# Reshaping a nanobody's interface with FliW

The target is the flagellar assembly protein FliW from Algihabitans, and the starting design is a 120-residue nanobody that rests against it with all three CDR loops and part of its framework. All structures and outcomes here are computed rather than measured, so real binding may differ.

Target sequence: MSTTAHALAETAPDQESVAPRTLVETRFGTFAFDANNSLLMPSGPLGFASYRQFGLANLPDPQLAAFKLLQSLDDIDVSFVLTPLELHPGLIDPLDIEAGAKAVGLNPTNLETLLIVTARSSPEGTSLSINLRAPILIDFESRTARQVVLGNPHYAVRHPITVAQDR

Starting nanobody: EVQLVESGGGLVQAGGSLRLSCAASGFTIDRLLVYWYRQAPGKEREWVAAINGRGVTDYADSVKGRFTISRDNSKNTVYLQMNSLKPEDTAVYYCNVLDPYSGPFPLEYWGQGTQVTVSS

Predicted starting complex, target first:
């Protein structure tokens, strides 16, 4: 069982907070990012290959605990909302994750898989989807991440999610 | 009322050029993330190009150097200039806009697509 993305989004045990922190104002409030909650994306997200420095944070609203913010440290307008694959079991074959990781030179034994969440608005309300086709793979040891397009075309770019909310 | 409408597709010979437009209505495209995707018959939809609100662009390797994405916020429109077209560029081209400012999740919008056919 891999470590959840929640563990990566929290400040690591290194409490030597004399290191510089970057404050970013986002639509979810102000976040502080430093070496403990930042990621390098050597190839960037799809469409943003030159954007390589990101922060990963838990969202402050407890009702959004299943989601994390991936925030560019270079451009406030570039951010993503992610959800860990482990919260959506059975949607991606682990062998396909392993193949995708190997294709980009990542060691599959240290990875957490996160999925981009989007919403679609209609007169009937707002619906959420996750991108099963192009997950973000995070290596906790090196604090690097890559977005990988999986080779299996069965995985949808917009897979609807039904959130079982009892509140 | 809220729409994305692609236009500018058509039939063109290999080596030729087309300019696609993606016009938004019912919302302002300024500062939003805009992608072009394409889908050939029998294939999955694939990413082609992106432009962010600051005008920074990126391209898939298969089109880099031949295609240029740009935006004109005064016309609420994004463009895809396609040069040196090849038969393998034949596809329906879709505009996709992400609005990260609406609610906790980015809202996405998709156009209905415009057909590009490149004859050999």
């Amino acid at each position: 069982m891999s470590t959840t993305a929640h563990a990566l989004a929290e400040t690591a045990p290194d409490q030597e907070s004399v290191a510089p922190r970057t404050l970013v104002e986002t639509r979810f409030g102000t976040f502080a990012f430093d070496a403990n909650n930042s990621l390098l994306m050597p190839s960037g997200p799809l469409g943003f290959a030159s954007y390589r420095q990101f922060g990963l944070a838990n969202l402050p609203d407890p009702q959004l605990a299943a989601f994390k913010l991936l925030q560019s440290l270079d451009d406030i307008d570039v951010s993503f909302v992610l959800t860990p694959l482990e919260l959506h079991p059975g949607l991606i074959d682990p062998l396909d994750i392993e193949a995708g990781a190997k294709a980009v030179g990542l060691n599959p034994t240290n990875l957490e898989t996160l999925l981009i969440v989007t919403a679609r608005s209609s007169p009937e309300g707002t619906s959420l989807s996750i991108n099963l086709r192009a997950p973000i793979l995070i290596d906790f040891e090196s604090r690097t991440a890559r977005q990988v397009v999986l080779g299996n075309p069965h995985y949808a770019v917009r897979h609807p999610i039904t959130v079982a909310q009892d509140r | 009322e809220v729409q994305l409408v692609e236009s500018g597709g058509g039939l063109v010979q290999a080596g030729g050029s087309l300019r696609l437009s993606c016009a938004a209505s019912g919302f302002t495209i300024d500062r939003l993330l805009v992608y072009w995707y394409r889908q050939a018959p029998g294939k999955e939809r694939e990413w082609v190009a992106a432009i962010n609100g600051r005008g920074v662009t990126d391209y898939a390797d298969s089109v880099k150097g031949r295609f240029t994405i740009s935006r004109d916020n005064s016309k609420n429109t994004v463009y895809l200039q396609m040069n040196s077209l090849k038969p393998e560029d034949t596809a329906v081209y879709y505009c996709n806009v992400l609005d990260p400012y609406s609610g906790p999740f980015p809202l996405e919008y998709w156009g209905q697509g415009t057909q590009v056919t490149v004859s050999s």

Numbering is sequential along each chain, not by an antibody scheme. CDR1 and CDR2 gather around the FliW loop bearing Gly47, Phe48 and Tyr51. CDR3 pairs its backbone with a FliW strand at Ala119 and sets its own Phe105 on a hydrophobic patch. Each round alters the best design so far, called the reference.

## The CDR3 base and CDR1

Round 1 makes E108F at the base of CDR3, and predicted affinity falls sharply. In the reference, Glu108 forms a salt bridge with FliW's Arg158, touches its Thr118 and shares a backbone hydrogen bond with its Ala119. With phenylalanine, the nanobody cannot be placed reliably. A bulky, uncharged ring probably suits this polar spot poorly.

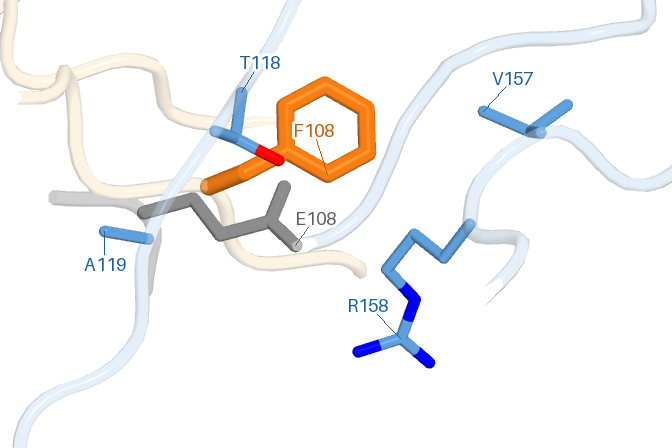
E108F beside FliW's Thr118, Ala119 and Arg158, with the old side chain gray, the new one orange and target residues blue. These views use one predicted model apiece and draw its polar contacts as dashes; the text goes by what most predictions agree on, which may be fewer bonds.

Round 2 tries V34I in CDR1, which is expected to enhance affinity and joins the reference. Neither side chain holds a lasting contact with FliW. Elsewhere, the nanobody's Tyr101 settles against target Asp77, while its Asp58 loses a hydrogen bond to the backbone of target Phe48. The extra methylene may adjust the nanobody's internal packing, but the contacts offer no clear explanation.

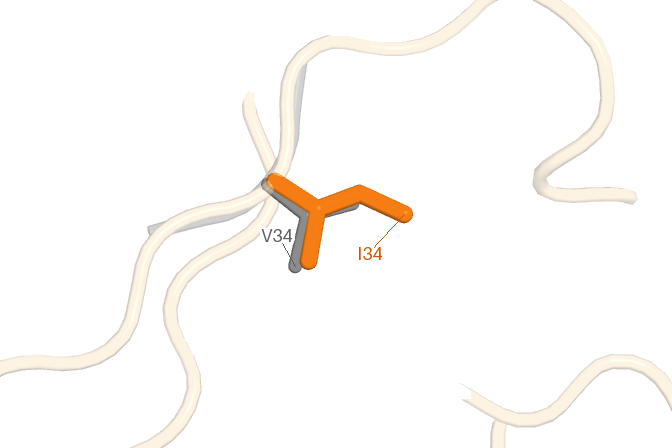
V34I, with no target residue near enough to be drawn.

Next door, Y35R in round 3 is computed to be unfavorable. Tyr35 lies against FliW's Phe48, whereas arginine finds no steady partner, and the nanobody's Glu108 also lets go of target Thr118. An aromatic neighbor likely serves Phe48 better than a flexible, charged one, and tyrosine stays.

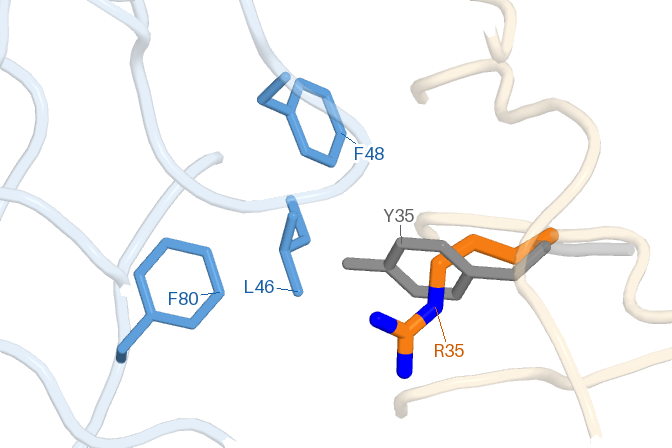
Y35R with FliW's Leu46, Phe48 and Phe80.

## Where CDR2 and CDR3 meet the target's loops

Round 4 combines G55S+P100L, in CDR2 and CDR3 respectively. Predicted affinity rises, and both changes are carried forward. Position 55 has no stable target contact before or after. Leu100 keeps proline's backbone hydrogen bond to FliW's Arg27 and now reaches its Asp77, while the nanobody's Asp58 regains its bond to target Phe48. Leucine's longer reach is a plausible benefit, though the two changes cannot be separated.

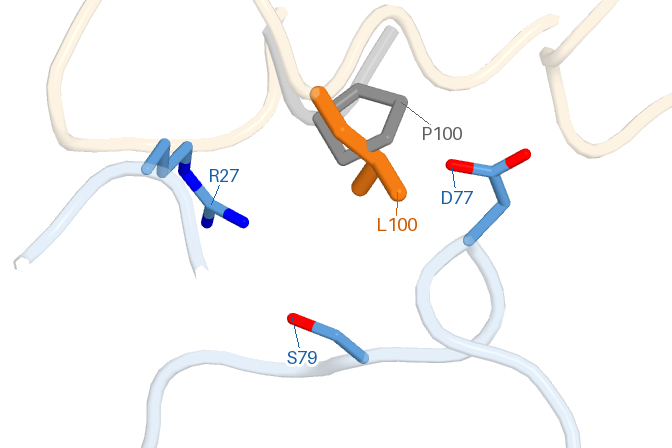
P100L with FliW's Arg27, Asp77 and Ser79.

In round 5, N52T+L100F is inferior by the score and is set aside. Asn52 of CDR2 hydrogen-bonds to FliW's Tyr51 and Asp75; threonine replaces those bonds with packing against target Tyr51 and Val78. Phe100 leaves target Asp77 for Arg27 and Ser79. Either the lost polar bonds or the redirected packing could be responsible.

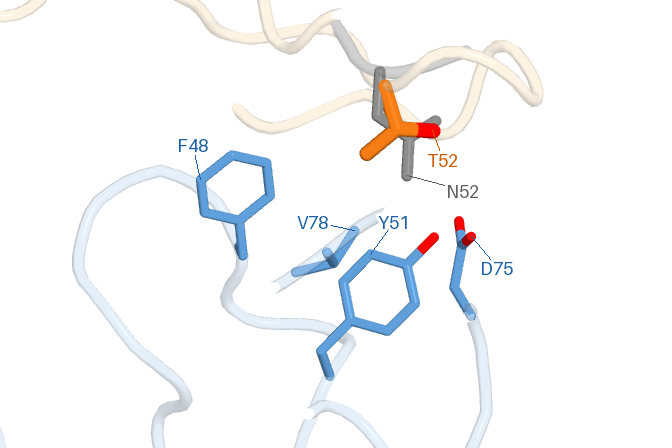
N52T among FliW's Phe48, Tyr51, Asp75 and Val78.

Round 6 introduces P104F in CDR3, which is expected to reduce affinity greatly. Proline touches FliW's Phe28, and phenylalanine extends this to its Leu59, Leu64 and Val81. Across the interface, however, the nanobody's Asn52 and Val56 lose their hold on target Tyr51. Proline may set a loop shape that lets both regions sit properly, so more local contact need not mean a better design.

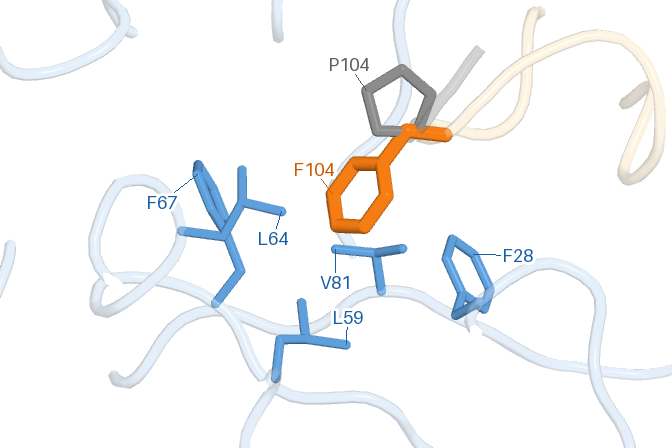
P104F with FliW's Phe28, Leu59, Leu64 and Val81.

L32S+N52S, in round 7, is computed to be favorable and becomes the reference. Position 32 in CDR1 makes no persistent target contact in either form. Ser52 gives up the bond to FliW's Asp75 but, unlike threonine, keeps the one to its Tyr51, and rests against both that ring and Phe48. The nanobody also gains contacts from Leu33 to target Val78, Gly103 to target Arg27 and Glu108 to target Thr118. Smaller side chains may let it seat more closely, though neither change is tested alone.

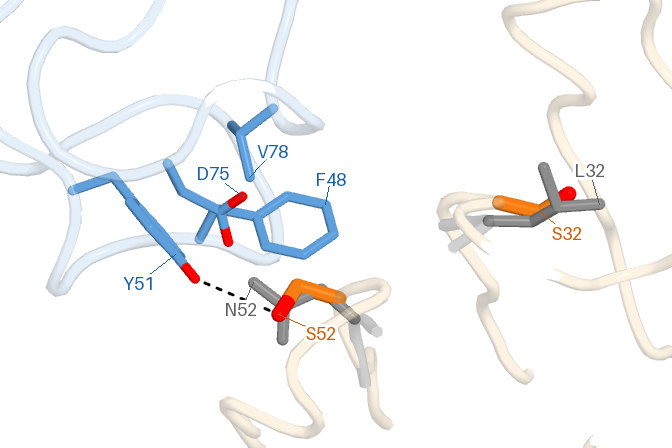
N52S and L32S, with FliW's Phe48, Tyr51, Asp75 and Val78.

Round 8 alters CDR2 with S52V+D58K, and predicted affinity drops steeply. No dependable bound arrangement emerges, so only the old contacts can guide interpretation. Valine lacks the hydroxyl that Ser52 offers to target Tyr51. Asp58 hydrogen-bonds to FliW's backbone at Phe48 and Ala49, presumably accepting from amide groups, which lysine's side chain cannot do.

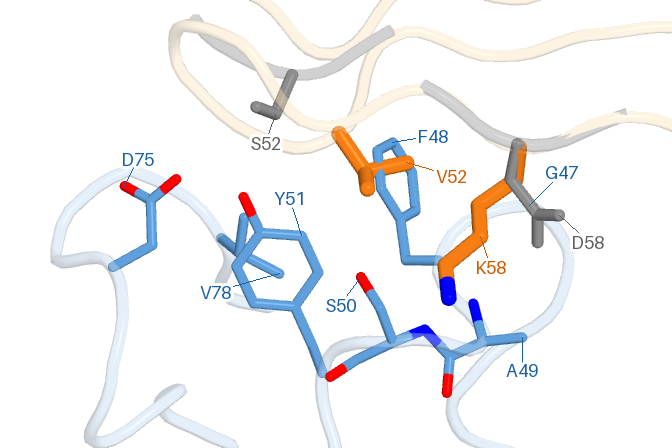
S52V+D58K laid onto the earlier design's pose, near FliW's Gly47, Phe48, Ala49 and Tyr51.

Also in CDR2, round 9's A50G+S52N is far inferior by the score. Glycine removes the methyl group with which Ala50 touches FliW's Gly47 and Phe48. Asn52 recovers its bond to target Asp75, but the nanobody's Arg31 and Leu100 no longer pack against target Asp77. Since earlier references accommodate asparagine, the missing methyl is a reasonable suspect, although it is not isolated.

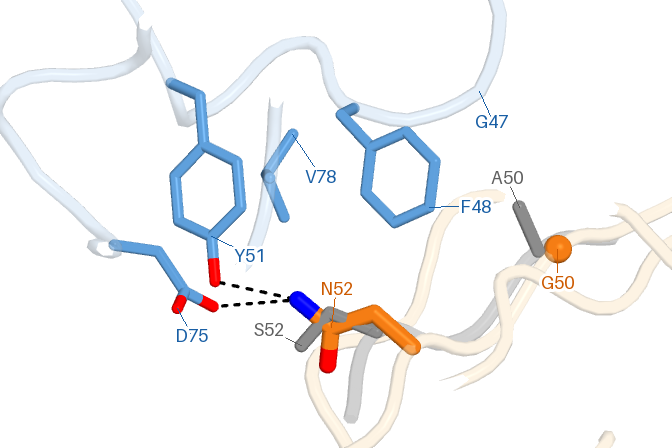
A50G and S52N with FliW's Gly47, Phe48, Tyr51 and Asp75.

## The hydrophobic patch and neighboring loops

Round 10 places P104K+F105H in CDR3, a pair computed to be strongly unfavorable. Phe105 nestles among FliW's Leu64, Phe67, Val81, Val117 and Leu128, of which histidine retains only Phe67 and Leu128. Lys104 merely grazes target Arg27 and Phe28, both engaged by proline. Polar side chains are probably a poor match for this greasy surface, and the loop may lose rigidity too.

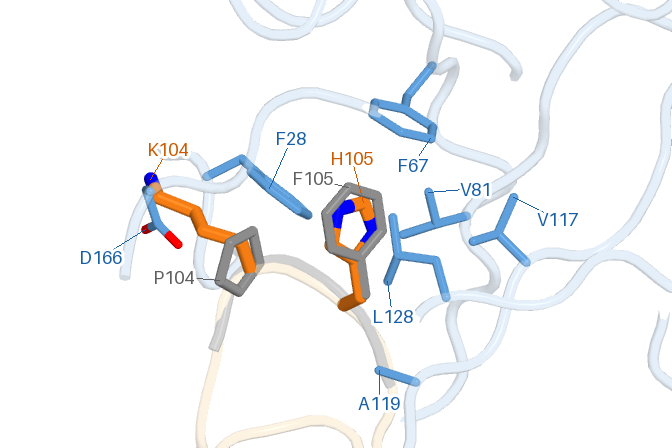
P104K and F105H with FliW's Phe28, Phe67, Val81, Val117 and Leu128.

With D58E+L100H in round 11, predicted affinity falls a long way. Glutamate preserves the charge but is one methylene longer, and it bonds to FliW's backbone at Ser50 instead of Phe48 and Ala49. His100 keeps the backbone bond to target Arg27 but loses the packing on target Asp77. Length may matter as well as charge at position 58, though histidine could share the blame.

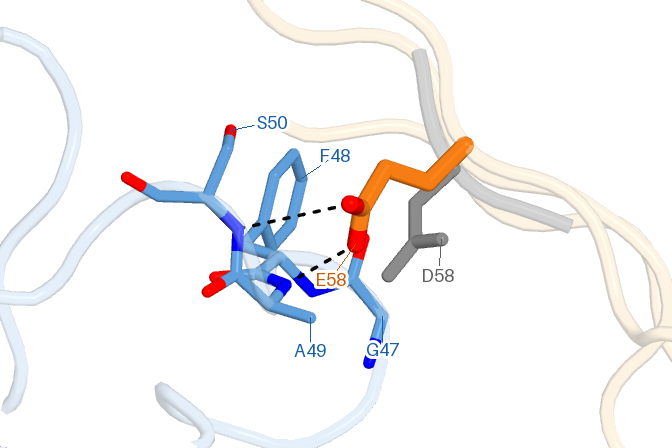
D58E beside FliW's Gly47, Phe48, Ala49 and Ser50.

Round 12, V56I+L100P, is expected to reduce affinity. In CDR2, Ile56 leans on FliW's Tyr51 just as valine does. Restoring Pro100 removes the side-chain contact with target Asp77, which is consistent with a useful role for leucine without proving it.

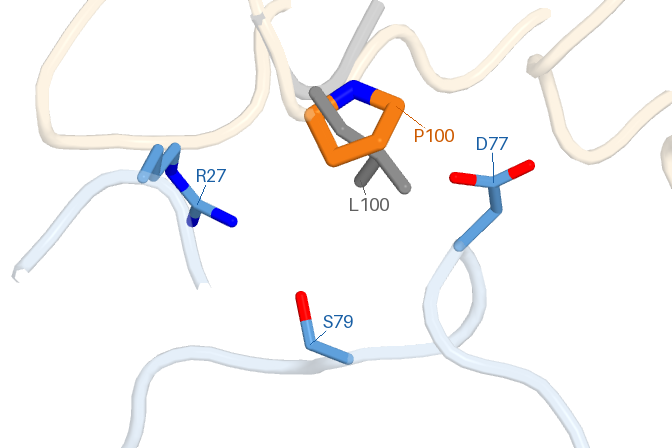
L100P with FliW's Arg27, Asp77 and Ser79.

## The strand edge and the surface around FliW's Phe48

In round 13, I51G+L107Y is computed to be unfavorable. Tyr107 in CDR3 keeps leucine's contacts with FliW's Ala119 and Arg120, adds its Ser121 and hydrogen-bonds to its Thr126. Position 51 in CDR2 hardly meets the target either way, but neighboring Ser52 trades target Phe48 packing and the Tyr51 bond for a bond to Asp75. Glycine may loosen CDR2 enough to outweigh anything tyrosine adds.

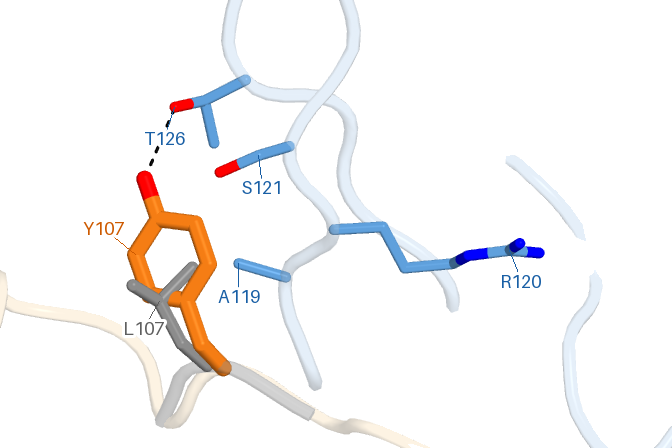
L107Y with FliW's Ala119, Arg120, Ser121 and Thr126.

Round 14 tests L33N+P106G, and predicted affinity declines. Leu33 in CDR1 covers FliW's Phe48, Val78 and Phe80; asparagine keeps only Phe48 and bonds to the backbone of target Asp77. In CDR3, Gly106 loses proline's packing on target Val81 and its backbone bond to target Ala119. Both changes remove nonpolar surface, which the new hydrogen bond apparently does not repay.

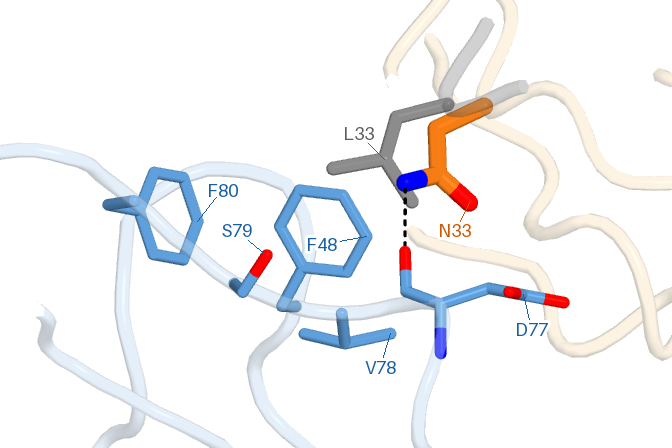
L33N among FliW's Phe48, Asp77, Val78 and Phe80.

L107Q, in round 15, leaves predicted affinity essentially unchanged, and the reference keeps leucine. Glutamine still touches FliW's Ala119 and exchanges packing on its Arg120 for hydrogen bonds to its Ser121. Polar groups must shed water to form such bonds, which may explain the even trade.

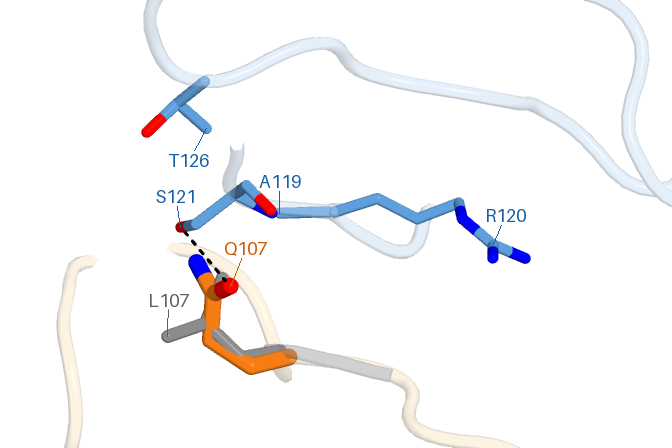
L107Q with FliW's Ala119, Arg120 and Ser121.

Round 16 brings L100F+P106Q, which is inferior by the score. Phe100 only brushes FliW's Arg27, and the nanobody's Tyr101 loses its hydrogen bond to target Asp77. Gln106 preserves the pairing with target Ala119 and bonds to the backbone of target Ser79, but gives up proline's packing on Arg27 and Val81. Either change could disturb the fit of CDR3.

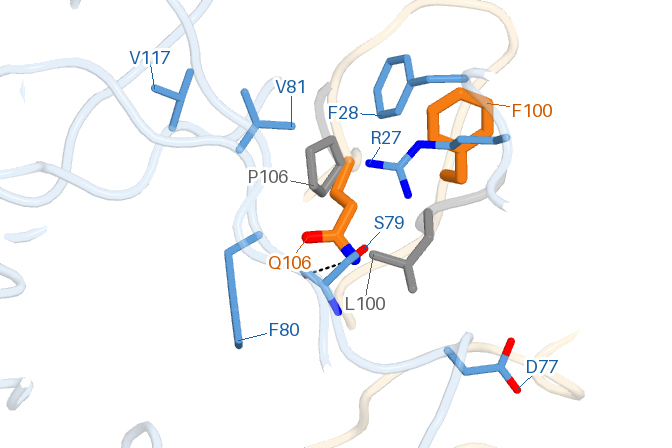
L100F and P106Q with FliW's Arg27, Asp77, Ser79 and Val81.

In round 17, D58T+L100V is expected to reduce affinity substantially. Thr58 still touches FliW's Gly47 but makes neither backbone bond to its Phe48 and Ala49, and Val100 loses the contact with target Asp77. Every replacement of Asp58 accompanies a large predicted loss, suggesting that its bonds matter, although each comes with a second change.

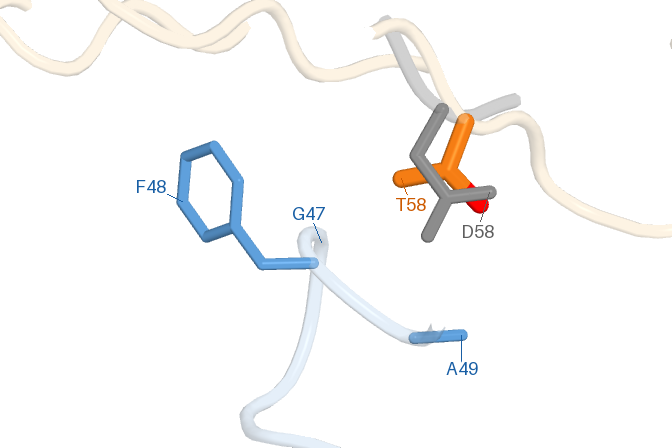
D58T beside FliW's Gly47, Phe48 and Ala49.

## The whole interface

The best design is the reference from round 7, carrying L32S+V34I+N52S+G55S+P100L. Its predicted affinity is far above that of the start, and its interface is modelled with confidence.

Final nanobody: EVQLVESGGGLVQAGGSLRLSCAASGFTIDRSLIYWYRQAPGKEREWVAAISGRSVTDYADSVKGRFTISRDNSKNTVYLQMNSLKPEDTAVYYCNVLDLYSGPFPLEYWGQGTQVTVSS

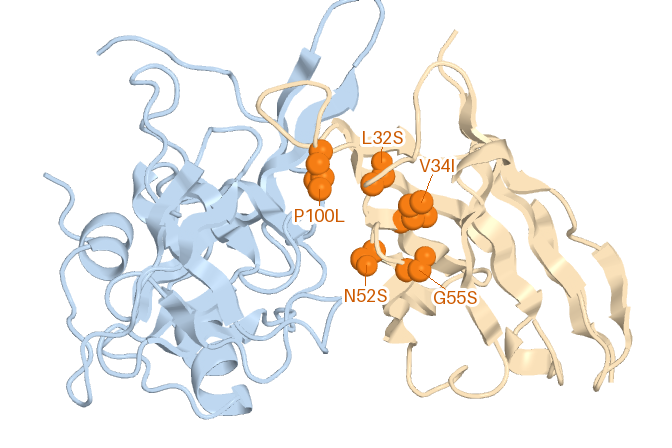
The final complex, with FliW pale blue, the nanobody pale orange and side chains that differ from the start as orange spheres.

Around FliW's Phe48 loop, the predictions favor nonpolar or aromatic cover from the nanobody's Leu33, Tyr35 and Ala50, a small hydrogen-bonding serine at 52, and the short carboxylate of Asp58 facing the target backbone. In CDR3, they favor Leu100 reaching target Asp77, prolines at 104 and 106 flanking Phe105 on the hydrophobic patch, and Glu108 beside the target strand. Binder position 107 accepts leucine or glutamine, and isoleucine is preferred to valine at 34 despite making no steady contact.

The clearest things to avoid in the binder, each tested alone, are phenylalanine at 104 or 108 and arginine at 35. Paired changes also argue, less directly, against replacing Asp58, putting polar residues at 33 or 105, and introducing glycine at 50, 51 or 106.